Q: The target is bacterial ferrous iron transport protein A: MAESCKLSEVPVGRTCKVKELKVKELLKQRILDLGMVPNTEVYVLRRSPWGDPTAYLIRDTCIALRKEEGDKIIVTMN
The starting antibody Fv, numbered sequentially along each chain, is: VH: QVQLQESGPGLVAPSQSLSITCTVSGFSLTDVIVNWVRQPPGKGLEWLGMIFENGIEVYNSALKSRLSISKDNSKSQVFLKMNSLHTDDTARYYCARTEYLTMDYWGQGTTLTVSS VL: DIVLTQSPASLSASVGETVTITCRASGNIDIYLAWYQQKQGKSPQLLVYSTSNLADGVPSRFSGSGSGTQYSLKINSLQPEDFGSYYCQHHYWTPTTFGGGTKLEIK

Modelled complex:
Amino acid sequence: MAESCKLSEVPVGRTCKVKELKVKELLKQRILDLGMVPNTEVYVLRRSPWGDPTAYLIRDTCIALRKEEGDKIIVTMN
Amino acid sequence: QVQLQESGPGLVAPSQSLSITCTVSGFSLTDVIVNWVRQPPGKGLEWLGMIFENGIEVYNSALKSRLSISKDNSKSQVFLKMNSLHTDDTARYYCARTEYLTMDYWGQGTTLTVSS
Amino acid sequence: DIVLTQSPASLSASVGETVTITCRASGNIDIYLAWYQQKQGKSPQLLVYSTSNLADGVPSRFSGSGSGTQYSLKINSLQPEDFGSYYCQHHYWTPTTFGGGTKLEIK
Repeated sequence: MAESCKLSEVPVGRTCKVKELKVKELLKQRILDLGMVPNTEVYVLRRSPWGDPTAYLIRDTCIALRKEEGDKIIVTMN
Repeated sequence: QVQLQESGPGLVAPSQSLSITCTVSGFSLTDVIVNWVRQPPGKGLEWLGMIFENGIEVYNSALKSRLSISKDNSKSQVFLKMNSLHTDDTARYYCARTEYLTMDYWGQGTTLTVSS
Repeated sequence: DIVLTQSPASLSASVGETVTITCRASGNIDIYLAWYQQKQGKSPQLLVYSTSNLADGVPSRFSGSGSGTQYSLKINSLQPEDFGSYYCQHHYWTPTTFGGGTKLEIK
């Protein structure tokens, strides 16, 4: 059974799939331009030494998102 | 201690291929990302690409058609290959470790000269 | 790709002076800008990451600031060992890019 959670809750080194985007404004535009739509796979690459932000791999692009941003991306775990 | 050391051929003729090896110690290649960066004489830094701990590769788009990055985790080695060399590829080539999207440890670099 | 424009391209200053180097990004990189120092004949060394965090072992006379598209590196009380080149680099997404560099020369 696939359960949904916030992207920010996925452990480093795991993959997940986008279910829903609740981000706003320019970040939403950038995320959509990366092709981050439902069923897009996201790999959690790195977390900063201070716990925030987290780096994610989406297709060929690595992007840094803060917890407040990752909290607004709903994903399903495999 | 964390160390990276590049080794390469030094001098290569145009149109031939480059192979540079980055040998690392003090950490495991299964834990980190390694980047390749070059610097032409008297000029700035140019990022070439990276290889993730799981083997995924990301390249500078302008050079992607000529570049290949690979690694051998058991030998603690990362490899950079570049085809169809041009005199403009003359530069010092570095490998650098990334823990979080920045390059905290660099090798000393190895110089490549492309000349007939 | 994000283009980083550094200014000045070169700078001469005396020991004990305070200098500031700037880096402008062609698009918003939030706070994800790093600074590197490269002394002549040496490899680059990380000074600052995420705008204002000093890397381990970096003297407190270095400080970074900025947000969005405009960033600065400040060196208080310049020391002889501080001359060399300085590069900014964004680490918001890939491909990552470097600024063109600033050469700091001691008078």

A: All structures and outcomes here are computed, with each effect judged from predicted interfaces rather than measured.

Q: In the heavy chain (H:), H:Phe52 of CDR-H2 rests against target Leu45. What does H:F52W do?

A: Predicted affinity decreases. No reliable binding geometry emerges, but the larger indole may be hard to accommodate.

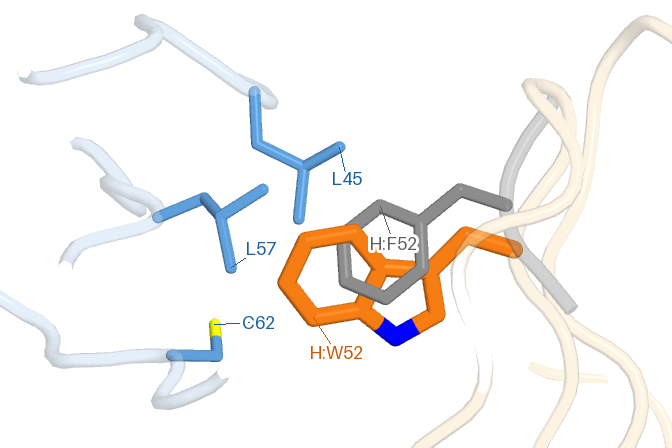
H:F52W near target Leu45, Leu57 and Cys62, with the old side chain gray, the new one orange and target residues blue. These views use one predicted model apiece and draw its polar contacts as dashes; only those that persist from model to model count as bonds in the text.

Q: And H:F52L, at that same Leu45 contact?

A: It is predicted to bind more weakly, with its placement uncertain. Since larger and smaller residues both lose, the phenyl ring's shape probably matters.

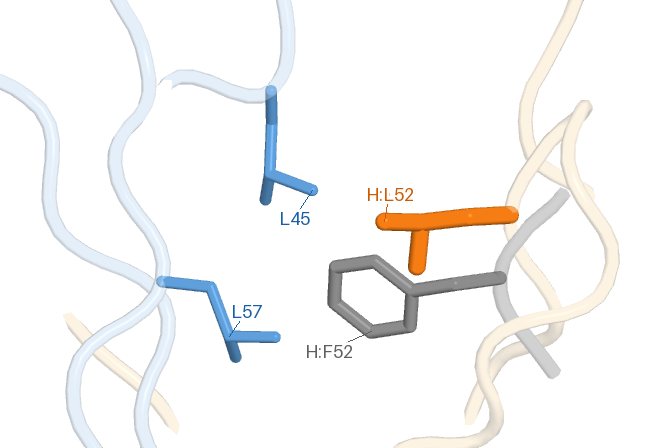
H:F52L beside target Leu45 and Leu57.

Q: In the light chain (L:), L:Thr94 of CDR-L3 hydrogen-bonds to the backbone of target Cys62 through its own backbone and side chain. What about L:T94P?

A: The modelled interaction gets weaker, and the docking is unclear. Proline has neither a backbone NH nor a hydroxyl, which likely disrupts that pairing.

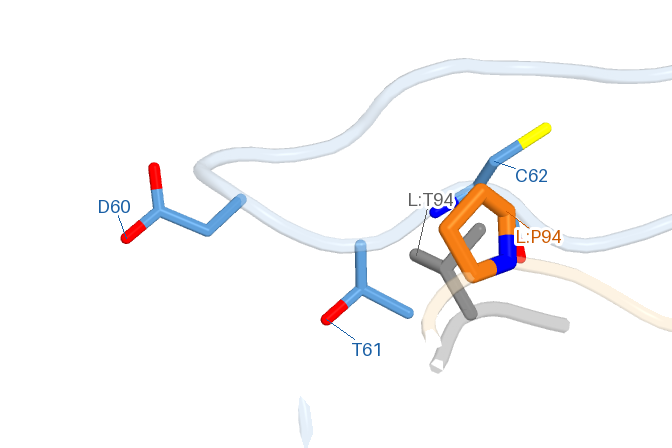
L:T94P, overlaid on the earlier pose, with target Asp60, Thr61 and Cys62.

Q: The next design combines H:I33M and H:Y100Q. H:Ile33 in CDR-H1 grazes target Arg46, while H:Tyr100 in CDR-H3 lies against target Arg47, Ser48, Pro53, Thr54 and Ala55. How does it fare?

A: It is inferior by the score. There is no dependable pose, and the two effects cannot be separated.

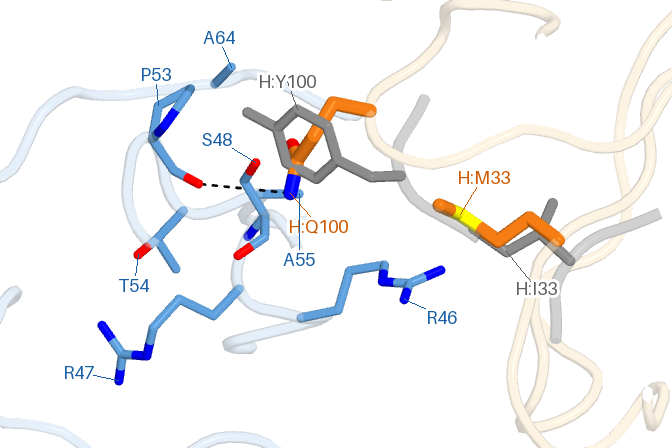
H:I33M and H:Y100Q with target residues including Arg46, Ser48 and Pro53.

Q: What about H:I33E, at the edge of target Arg46, with L:Y32T, whose CDR-L1 tyrosine meets target Pro53?

A: The pair is predicted to weaken binding and leaves the pose unresolved. The added charge or the lost ring could be responsible.

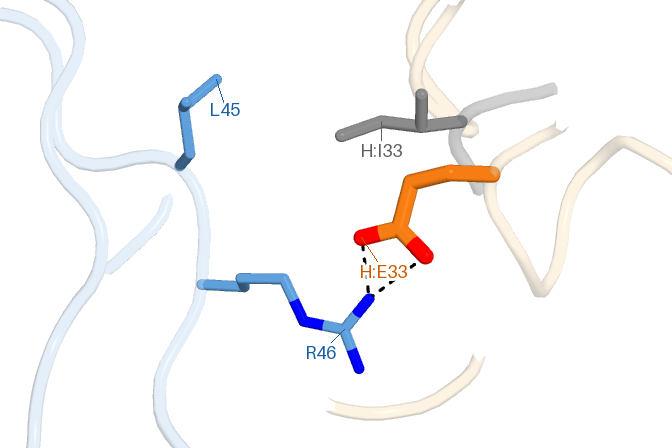
H:I33E near target Leu45 and Arg46.

Q: Suppose H:Y100G removes the ring lying along the target's Arg47 to Ala55 stretch, and L:Y32F alters the one on Pro53?

A: Predicted affinity increases, making this the running best. H:Gly100 forms a backbone hydrogen bond to target Arg46, and L:Phe32 contacts target Pro53, Ala64 and Arg66. H:Met50, H:Phe52 and H:Leu101 gain packing with target Cys62, Arg46 and Pro53, respectively. Shedding bulk and a hydroxyl may allow a closer fit, though this design cannot divide the credit.

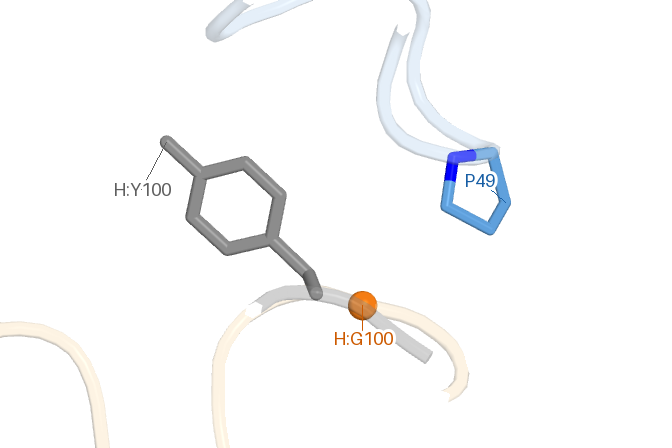
H:Y100G near target Pro49, with the old binder overlaid on the new pose.

Q: In that design, H:Ile56 of CDR-H2 touches target Tyr43 and Leu45. What does H:I56V change?

A: Predicted affinity is about the same, so isoleucine stays. Valine keeps Leu45 but misses Tyr43, and H:Met50 loses target Cys62, suggesting those two contacts contribute little.

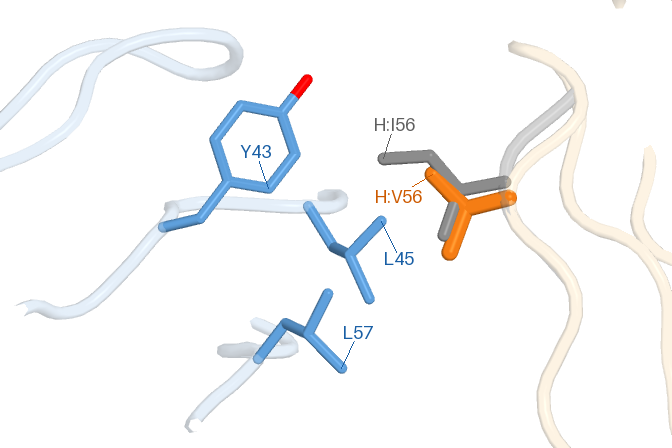
H:I56V with target Tyr43, Leu45 and Leu57.

Q: H:Gly100 offers its backbone hydrogen bond to target Arg46. What happens with H:G100L?

A: The modelled interaction holds roughly level, and glycine is kept. Leucine packs against target Arg46, Ser48 and Pro53, while Arg46 gains a backbone hydrogen bond from H:Asp31 and a salt bridge from H:Glu99. But the glycine's bond goes, as does the packing of H:Phe52 on Arg46 and H:Leu101 on Pro53. Gains and losses seem to cancel.

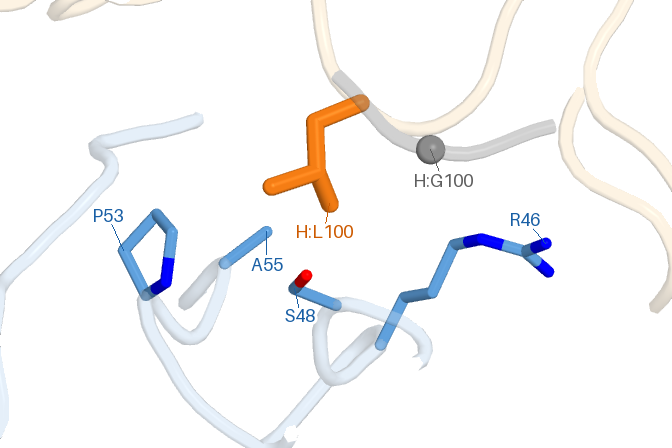
H:G100L with target Arg46, Ser48, Pro53 and Ala55, the old binder overlaid on the new pose.

Q: H:Ile33 now sits against target Arg46. How does H:I33D do?

A: Predicted affinity decreases sharply, with no trustworthy pose. An acid beside arginine looks attractive, but this spot may need nonpolar packing instead.

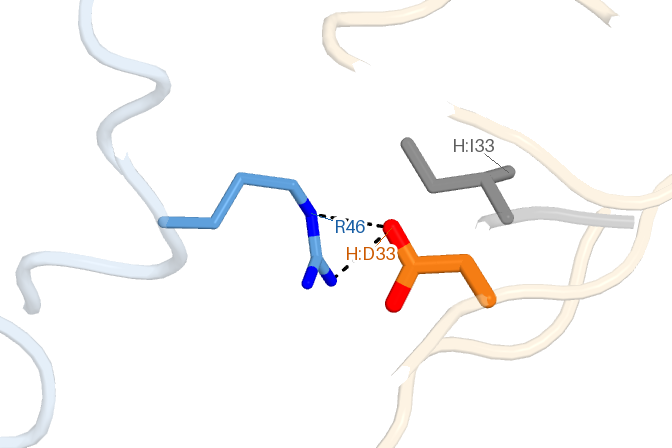
H:I33D beside target Arg46.

Q: L:Thr94 now packs against target Cys62 as well as hydrogen-bonding to it. What about L:T94A?

A: It is predicted to bind far more weakly, and no clear arrangement emerges. Alanine retains the backbone NH, so the threonine side chain itself appears important.

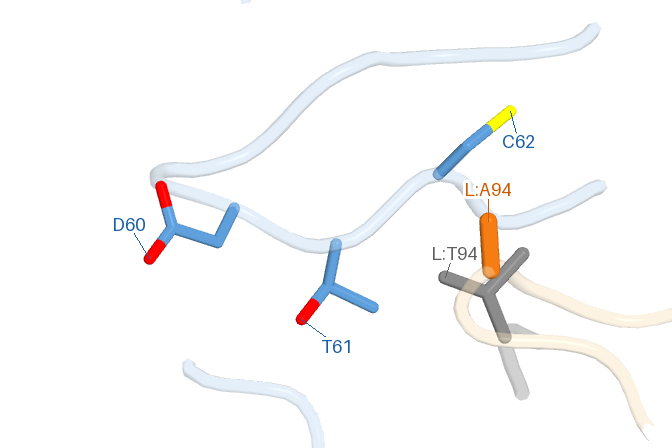
L:T94A with target Asp60, Thr61 and Cys62.

Q: And H:I56V, at the target's Tyr43 and Leu45, together with L:T94V, at its Cys62?

A: This design is far inferior by the score and cannot be placed reliably. H:I56V alone made little difference, so suspicion falls on L:T94V.

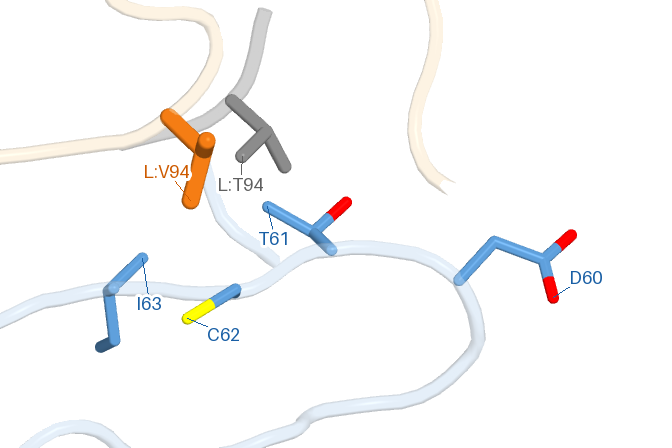
L:T94V with target Asp60, Thr61, Cys62 and Ile63.

Q: What does H:I33E do alone, replacing the isoleucine against target Arg46?

A: The modelled interaction gets much weaker, and the geometry is uncertain. Extra reach does not rescue an acid here, perhaps because burying its charge costs too much.

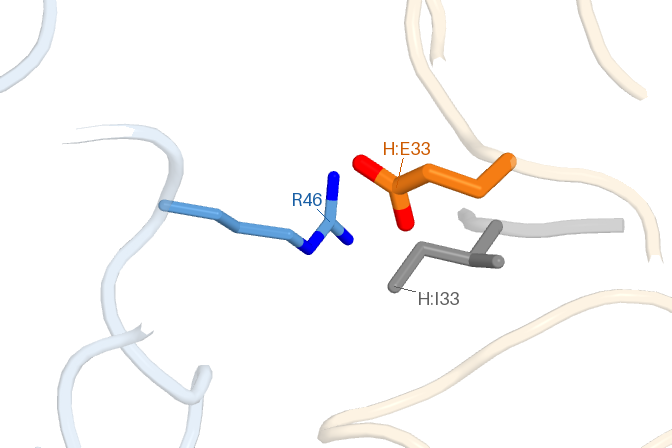
H:I33E beside target Arg46.

Q: L:Phe32 contacts target Pro53, Ala64 and Arg66. What if L:F32Y restores the tyrosine?

A: That is predicted to weaken binding greatly, with no settled pose. Only a hydroxyl differs, and it may be crowded or poorly solvated. So phenylalanine matters, at least alongside H:Gly100.

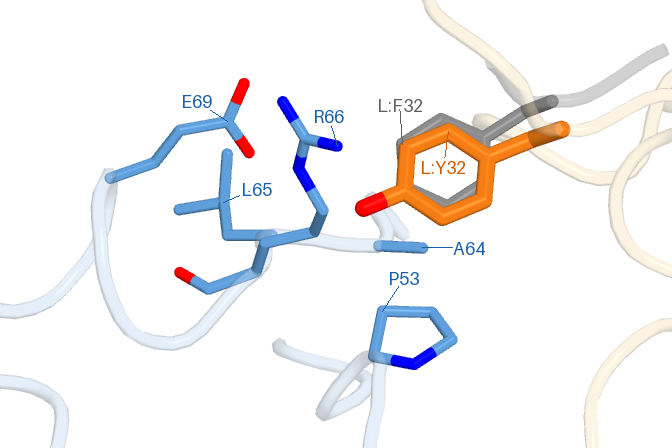
L:F32Y with target Pro53, Ala64, Leu65, Arg66 and Glu69.

Q: And L:F32R, facing the same three target residues?

A: Predicted affinity decreases steeply, and the docking is again doubtful. Arginine gives up the ring and probably brings positive charge too near target Arg66.

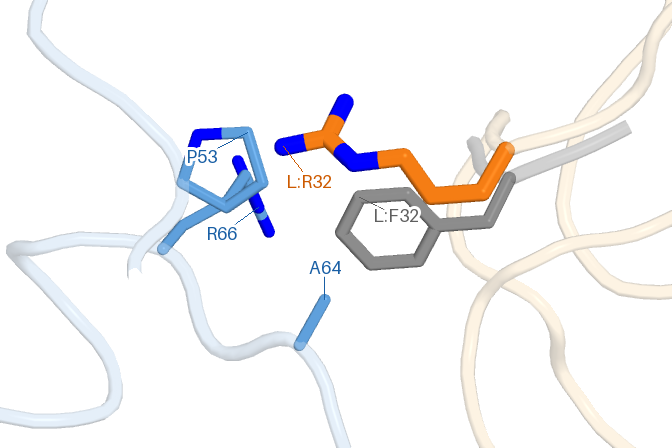
L:F32R with target Pro53, Ala64 and Arg66.

Q: H:Glu99 in CDR-H3 makes a backbone hydrogen bond to target Arg46. How does H:E99Y fare?

A: It is predicted to bind more tightly and becomes the running best. Tyrosine keeps that bond and adds packing on target Pro49, although L:Thr94 loses its packing on target Cys62. Aromatic rings sit well against proline, which likely explains the gain.

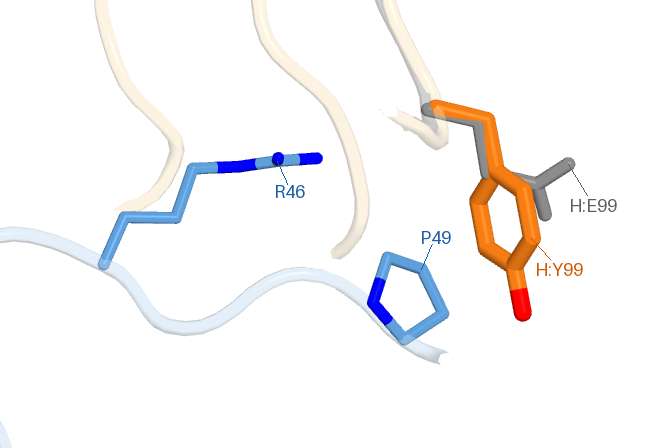
H:E99Y with target Arg46 and Pro49.

Q: L:Trp93 in CDR-L3 lies against target Arg30, Leu34 and Ile63. What does L:W93I do?

A: The modelled interaction gets stronger, so this replacement is carried forward too. Isoleucine keeps Leu34 and Ile63 and trades Arg30 for target Thr61, while L:Thr94 regains its packing on Cys62. A compact aliphatic side chain may fit this largely nonpolar patch more snugly.

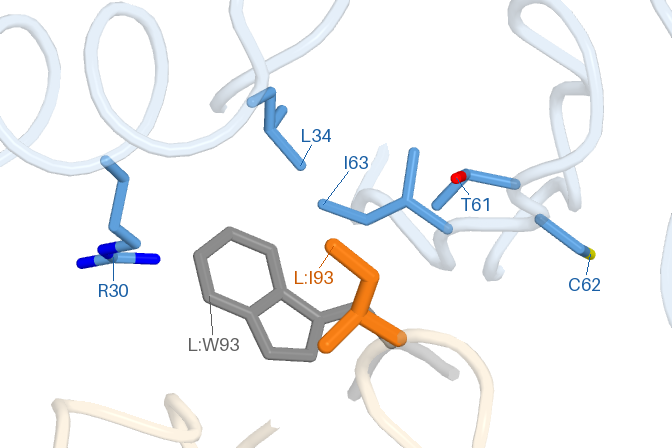
L:W93I with target Arg30, Leu34, Thr61, Cys62 and Ile63.

Q: H:Thr98 in CDR-H3 only brushes target Arg46. What about H:T98I?

A: Predicted affinity hardly moves, and threonine stays. Isoleucine is just as far from making a real contact, so the position seems peripheral.

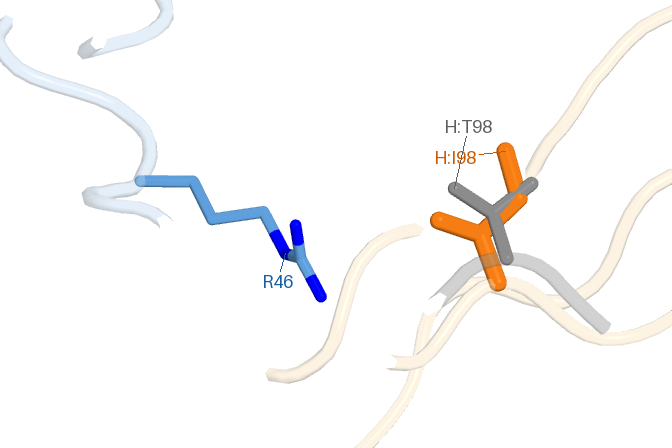
H:T98I near target Arg46.

Q: What does L:T94V do alone, where threonine hydrogen-bonds to and packs against target Cys62?

A: It is far inferior by the score. Valine keeps the packing and the bond between backbones, but lacks the side-chain hydrogen bond. H:Lys64 also loses its salt bridge to target Asp60, and L:Tyr92 its contact with target Arg30. Since valine closely matches threonine in shape, the hydroxyl is probably what counts.

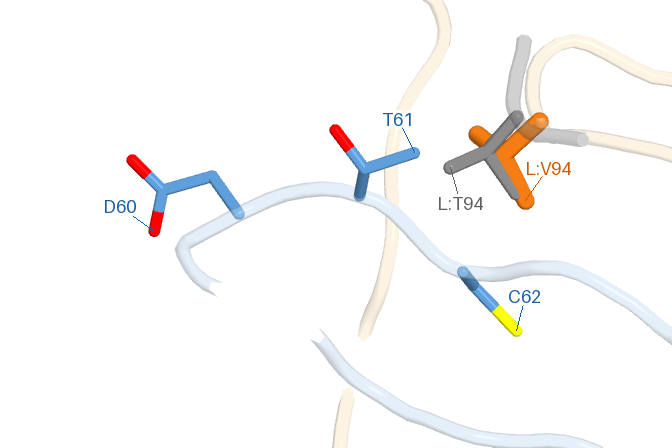
L:T94V with target Asp60, Thr61 and Cys62.

Q: Which design is best overall?

A: The one carrying H:E99Y, H:Y100G, L:Y32F and L:W93I. It is predicted to bind far more tightly than the start, with moderate confidence in the interface. Its sequence is: VH: QVQLQESGPGLVAPSQSLSITCTVSGFSLTDVIVNWVRQPPGKGLEWLGMIFENGIEVYNSALKSRLSISKDNSKSQVFLKMNSLHTDDTARYYCARTYGLTMDYWGQGTTLTVSS VL: DIVLTQSPASLSASVGETVTITCRASGNIDIFLAWYQQKQGKSPQLLVYSTSNLADGVPSRFSGSGSGTQYSLKINSLQPEDFGSYYCQHHYITPTTFGGGTKLEIK

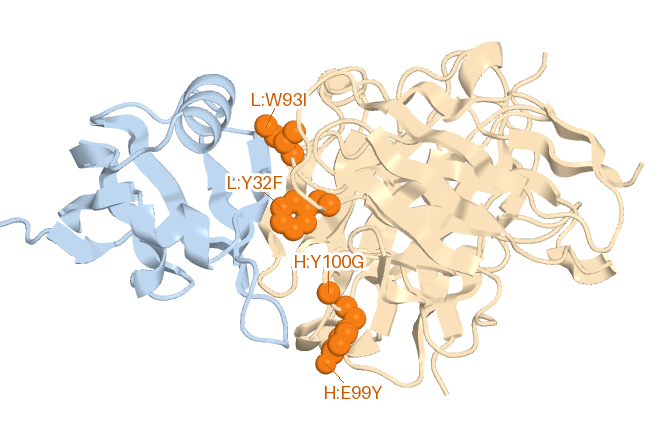
The final complex, with the target pale blue, the binder pale orange and the changed side chains as orange spheres.

Q: What does this target want from a binder?

A: The predictions favor pairing CDR-L3 with the target's Cys62 to Ala64 strand, through the backbones of L:Tyr92 and L:Thr94 and the threonine's hydroxyl. Beside them, they favor a compact hydrophobic residue at L:93 and a plain phenyl ring at L:32.

Around target Leu45 and Arg46, they favor H:Phe52, nonpolar H:Ile33 and backbone hydrogen bonds from CDR-H3, with H:Tyr99 reaching target Pro49. Glycine or leucine serves at H:100, and H:56 and H:98 tolerate the modest changes tried. Salt bridges from H:Glu53 to target Arg46 and L:Asp30 to target Arg66 are modelled but untested.

The predictions argue against acids at H:33, tryptophan or leucine at H:52, tyrosine or arginine at L:32, and proline, alanine or valine at L:94.